An antibody Fv against a LuxR-type helix-turn-helix domain

The starting design was an antibody Fv that sat across several helices and a connecting loop of its target, an HTH luxR-type domain-containing protein from Hyphomicrobiales. All structures and outcomes here reflect how a computer model saw the interface, and none was measured in a laboratory. Residues are numbered sequentially along each chain, without an antibody numbering scheme.

Target sequence: MCALLTLNVLAPKPGPPAAILAKTFRLTPAEAKLACIIARGASPEIAARELKISREMARNQLKSVFAKTDTHRQSELVALLLQVV

Starting design: VH: EVQLQESGPSLVKPSQTLSLTCSVTGDTISLRKWSWIRKFPGNKLEYMGYISFGDETEYHPSLKSRISITRDTSKNQYYLQLNSVTTEDTATYYCASGHLTVWGAGTTVTVSS VL: DIVLTQSPATLSVTPGDSVSLSCRASQSVDDNLHWYQQKSHESPRLLIKYASTSVSGIPSRFSGSGSGTDFTLSINSVETEDFGMYFCQQDYDYPFTFGGGTKLEIK

Heavy R32, K33 and H99 gathered around the target loop bearing D70 and H72, while heavy L31 and F53 covered a largely nonpolar patch formed by target F25, A79, L80 and Q83. Light D91 and F96 also met target H72, light Y50 lay against target K63, and light D31 and D93 paired with basic target residues.

In the first trial, predicted affinity after heavy R32K/light D31V was greatly reduced. The arginine, in CDR-H1, had bonded to target D70 and the backbone of target K68, and the aspartate, in CDR-L1, had formed salt bridges with target R59 and K63. Lysine offers fewer hydrogen bonds and valine no charge, but the variant could not be placed reliably, and either swap might have been responsible.

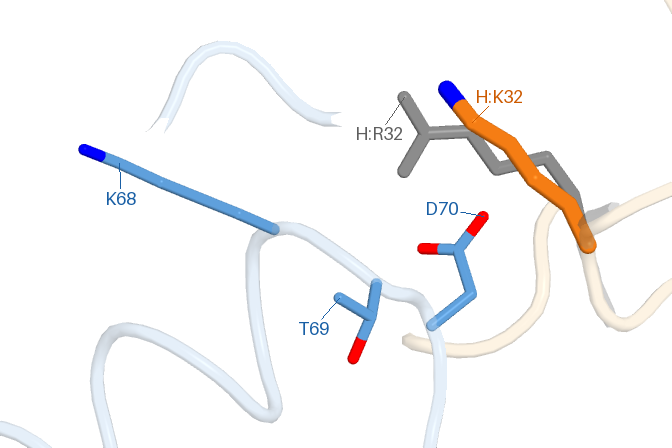
Heavy R32K beside target K68, T69 and D70, with the old side chain gray, the new one orange and the target's residues blue. Throughout, dashed lines are the polar contacts of just the one model drawn; only those that persist from model to model count as bonds in the text.

Once heavy F53Y was in the sequence, modelled affinity was far lower. The CDR-H2 phenylalanine had rested against target A79, L80 and Q83, whereas the tyrosine variant had no dependable pose. The added hydroxyl may have found neither room nor a partner there.

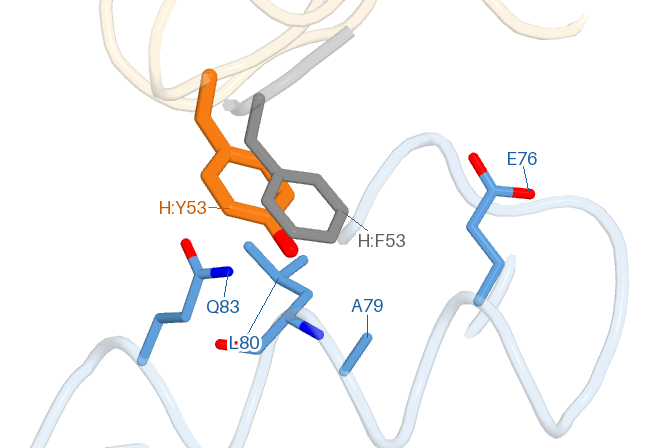
Heavy F53Y with target E76, A79, L80 and Q83.

Introducing heavy S97N/light D93I brought an improvement in predicted binding, and this variant became the working design. In CDR-H3, the serine had made no lasting contact, while the longer asparagine just reached target D70. In CDR-L3, isoleucine gave up a salt bridge with target R73 and only grazed it. That bridge was evidently dispensable, although the gain could not be assigned to either swap.

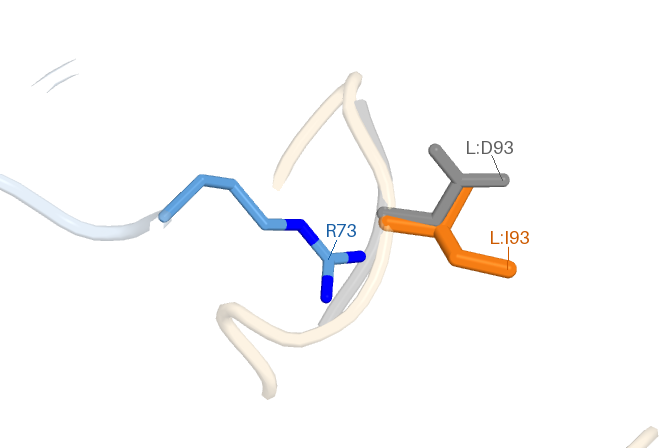
Light D93I with target R73.

The computed effect of heavy S30R on affinity was beneficial, and the swap was kept. Neither residue at this CDR-H1 position held a steady contact with the target, so the contacts did not explain the gain.

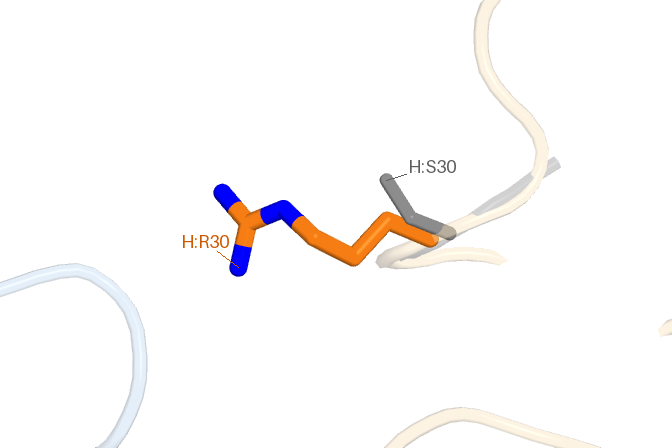
Heavy S30R, with no target residue near enough to be drawn.

Predicted affinity after heavy F53I fell steeply. The ring had spanned target E76, A79, L80 and Q83, but isoleucine covered only the last two, and heavy L31 lost its contact with target F25. Hydrophobicity alone seemed insufficient without the breadth of a flat ring.

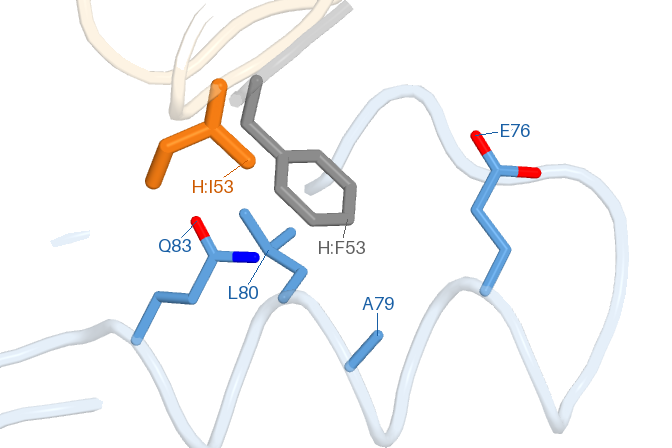
Heavy F53I with target E76, A79, L80 and Q83.

With light D31A in place, affinity was expected to be lower. The aspartate had formed a salt bridge with target K63, which alanine merely brushed. This single swap suggested that the charge pair was worth having.

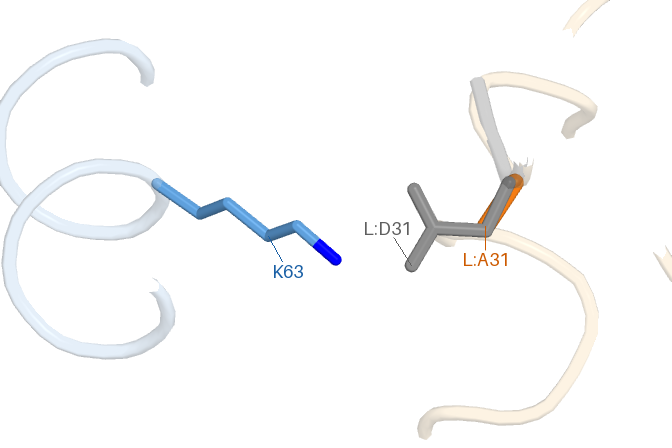
Light D31A with target K63.

Introducing heavy G54R improved modelled binding, and it joined the working design. The CDR-H2 glycine had skimmed target Q83, and arginine added only a faint contact with target A79. Elsewhere, heavy R32 regained a salt bridge with target D70 and heavy N97 settled against that residue with a hydrogen bond, while heavy F53 drew away from target E76. The benefit may therefore have come indirectly, through better seating around the target aspartate.

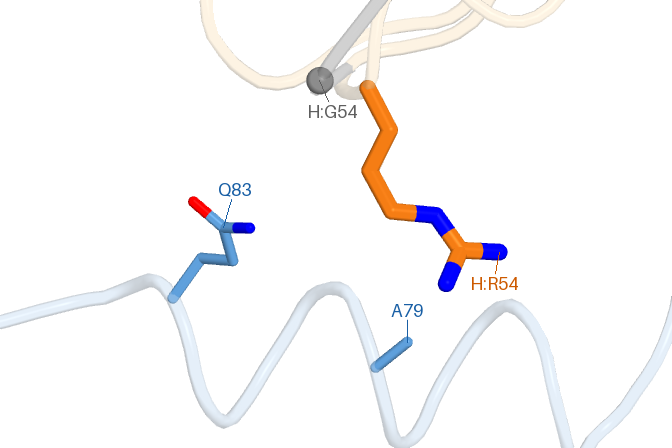
Heavy G54R with target A79 and Q83.

The predicted effect of heavy N97Q/light D31G on affinity was strongly detrimental. Glutamine lost the asparagine's hydrogen bond to target D70, and glycine lost the salt bridge to target K63. CDR-H1 made new contacts with target T24 and Q83, but the salt bridges from heavy D27 to target R26 and from heavy R32 to target D70 disappeared. The binder seemed to have shifted, with neither swap isolated as the cause.

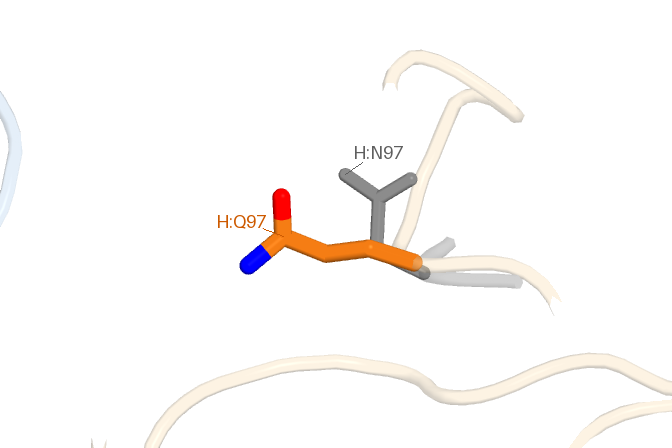
Heavy N97Q, with the old binder laid onto the new pose and no target residue close enough to be drawn.

Computed affinity after heavy F53V was much reduced. Where phenylalanine had covered target A79, L80 and Q83, valine scarcely reached L80. The bridge from heavy D27 to target R26 also broke, and a new one from light D30 to target R59 did not compensate. As with isoleucine, a smaller, branched side chain appeared unable to cover the patch.

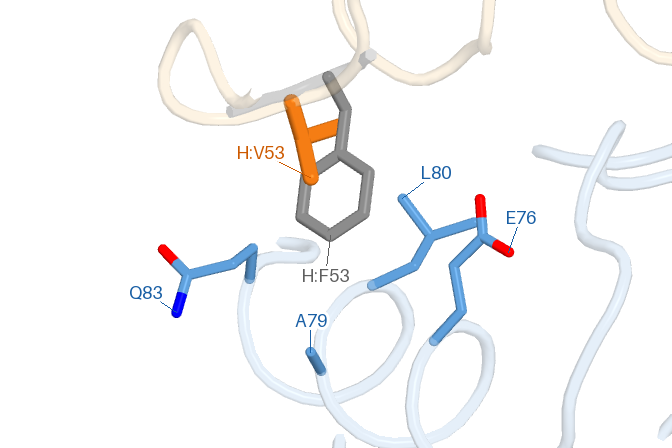
Heavy F53V with target E76, A79, L80 and Q83.

Once heavy R32F was present, predicted affinity was far lower. Although the arginine had lain near the like charge of target R26, it had bonded to both target D70 and the backbone of target K68. Phenylalanine could make neither bond, a likely reason why the variant found no convincing placement.

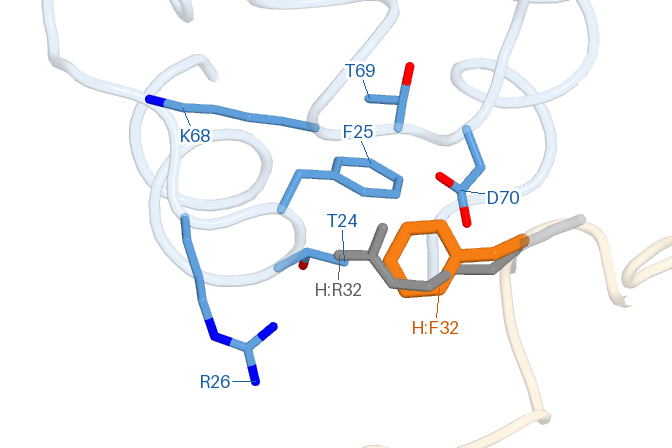
Heavy R32F with target T24, F25, R26, K68, T69 and D70.

Introducing heavy R32K/light F96L gave a large decline in modelled binding. Lysine still lay against target D70 but formed neither the salt bridge nor the backbone hydrogen bond. Leucine, in CDR-L3, lost the ring's contact with target H72. Heavy K33 and N97 also lost contacts with this target loop. Positive charge alone seemed not to reproduce the arginine's bonding, though the swaps' separate costs remained unknown.

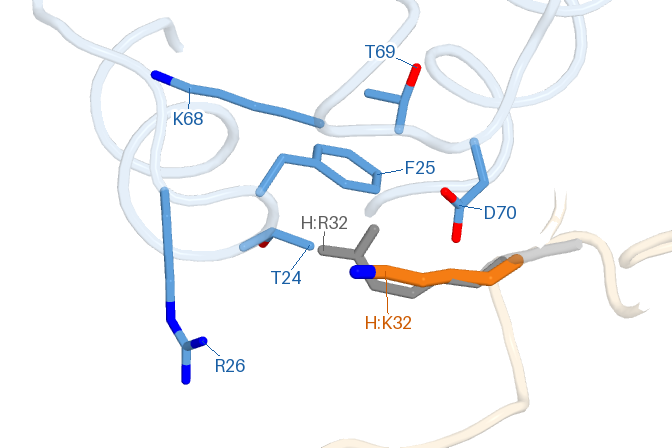
Heavy R32K with target T24, F25, R26, K68, T69 and D70.

The expected effect of heavy L31E/light Y50N on affinity was severely detrimental. The leucine had nestled against target F25 and L80, and the CDR-L2 tyrosine had lain along target K63 and bonded to its backbone. No reliable pose emerged for the variant. A charge on the nonpolar patch, the loss of the ring, or both could have been the reason.

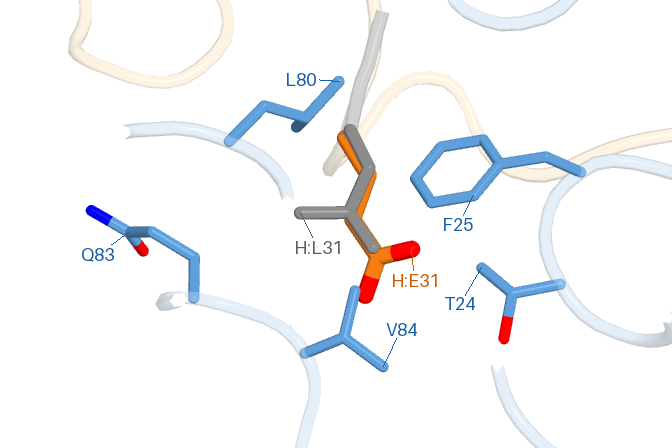
Heavy L31E, with the variant laid onto the earlier design's pose, beside target T24, F25, L80, Q83 and V84.

Predicted affinity after heavy H99R was improved, and the swap was carried forward. This CDR-H3 arginine retained the histidine's contacts with target A67, D70, T71 and H72, but not those with target F66, and heavy K33 slipped off target D70. A positive charge near that aspartate might have helped, but no new salt bridge appeared, leaving the gain largely unexplained.

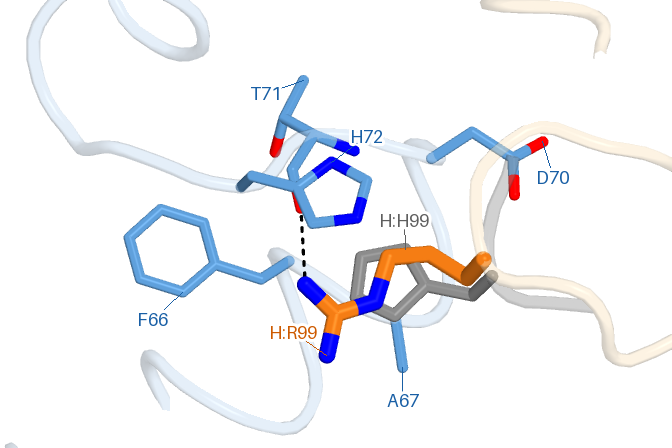
Heavy H99R with target F66, A67, D70, T71 and H72.

With heavy R32H/R99N in the sequence, computed affinity was much lower. Histidine touched target F25 and hydrogen-bonded to target D70, but lost the salt bridge and the bond to the target K68 backbone. Asparagine traded a bond to the target T71 backbone for bonds to target F66, A67 and H72. The additional hydrogen bonds apparently could not offset removing two positive charges near target D70.

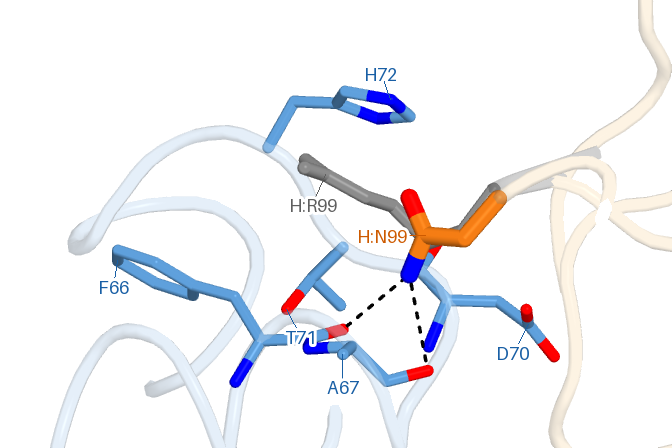
Heavy R99N with target F66, A67, D70, T71 and H72.

Introducing heavy T101S/light K49I improved predicted binding, and both entered the working design. Heavy position 101, in CDR-H3, made no steady contact before or after. In the light framework, isoleucine lightly touched target A67 where lysine had made no regular contact, and light Y50 lost its bond to the target K63 backbone. Removing a positive charge near a lysine-bearing helix might have helped, but the contacts did not settle which swap mattered.

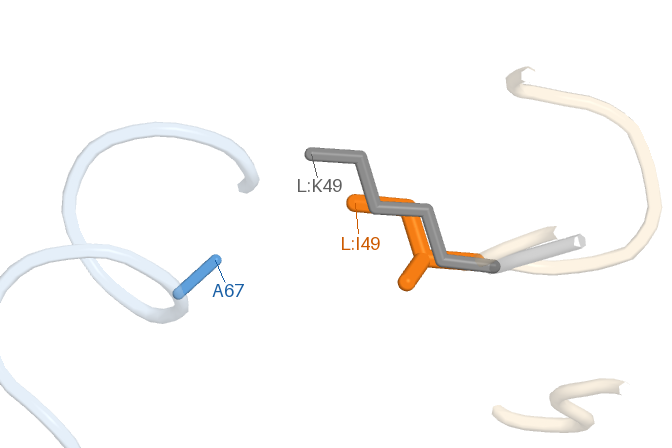
Light K49I with target A67.

The modelled effect of heavy R32Y/light Y50E on affinity was strongly detrimental. The swaps removed the arginine that held target K68 and D70 and the ring that lay on target K63, and the resulting pose was too uncertain to interpret. Whatever attraction glutamate offered the target lysine did not rescue the pair.

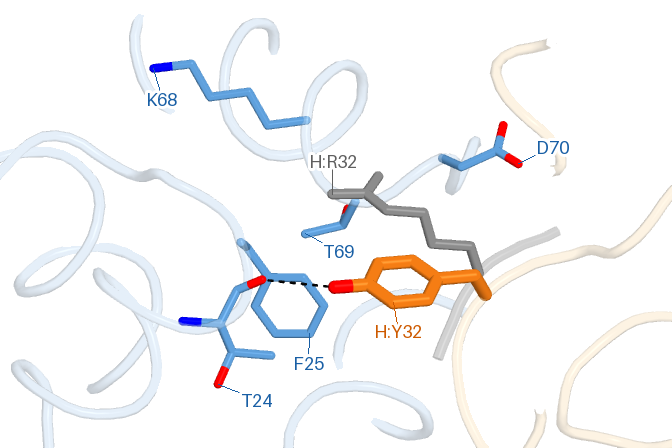
Heavy R32Y with target T24, F25, K68, T69 and D70.

The best design overall carried heavy S30R/G54R/S97N/H99R/T101S and light K49I/D93I. It was predicted to bind far better than the starting design, with a confidently modelled interface.

Final design: VH: EVQLQESGPSLVKPSQTLSLTCSVTGDTIRLRKWSWIRKFPGNKLEYMGYISFRDETEYHPSLKSRISITRDTSKNQYYLQLNSVTTEDTATYYCANGRLSVWGAGTTVTVSS VL: DIVLTQSPATLSVTPGDSVSLSCRASQSVDDNLHWYQQKSHESPRLLIIYASTSVSGIPSRFSGSGSGTDFTLSINSVETEDFGMYFCQQDYIYPFTFGGGTKLEIK

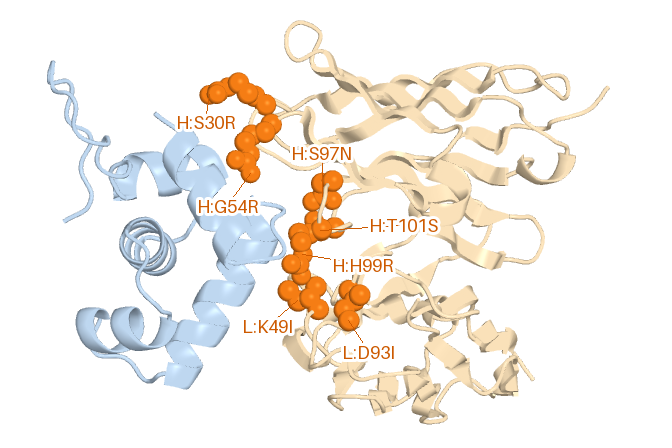
The whole final complex, with the target pale blue, the binder pale orange and the side chains that differ from the start as orange spheres.

Against this target, the predictions favored surrounding D70 and H72 with side chains able to bond to them: arginine at heavy 32 and 99, lysine at heavy 33, asparagine at heavy 97 and aspartate at light 91, with the ring of light F96 alongside. On the nonpolar patch they favored phenylalanine at heavy 53, with leucine at heavy 31, and at target K63 an aspartate at light 31, with tyrosine at light 50. The evidence was clearest where swaps were tested alone, as at heavy 32, 53 and 99 and light 31; heavy K33 and light D91 were never varied. The predictions argued against replacing heavy R32, shrinking heavy F53 or adding a hydroxyl to it, and removing the charge at light 31. Most of the retained swaps lay at the margins of the interface, leaving those anchors intact.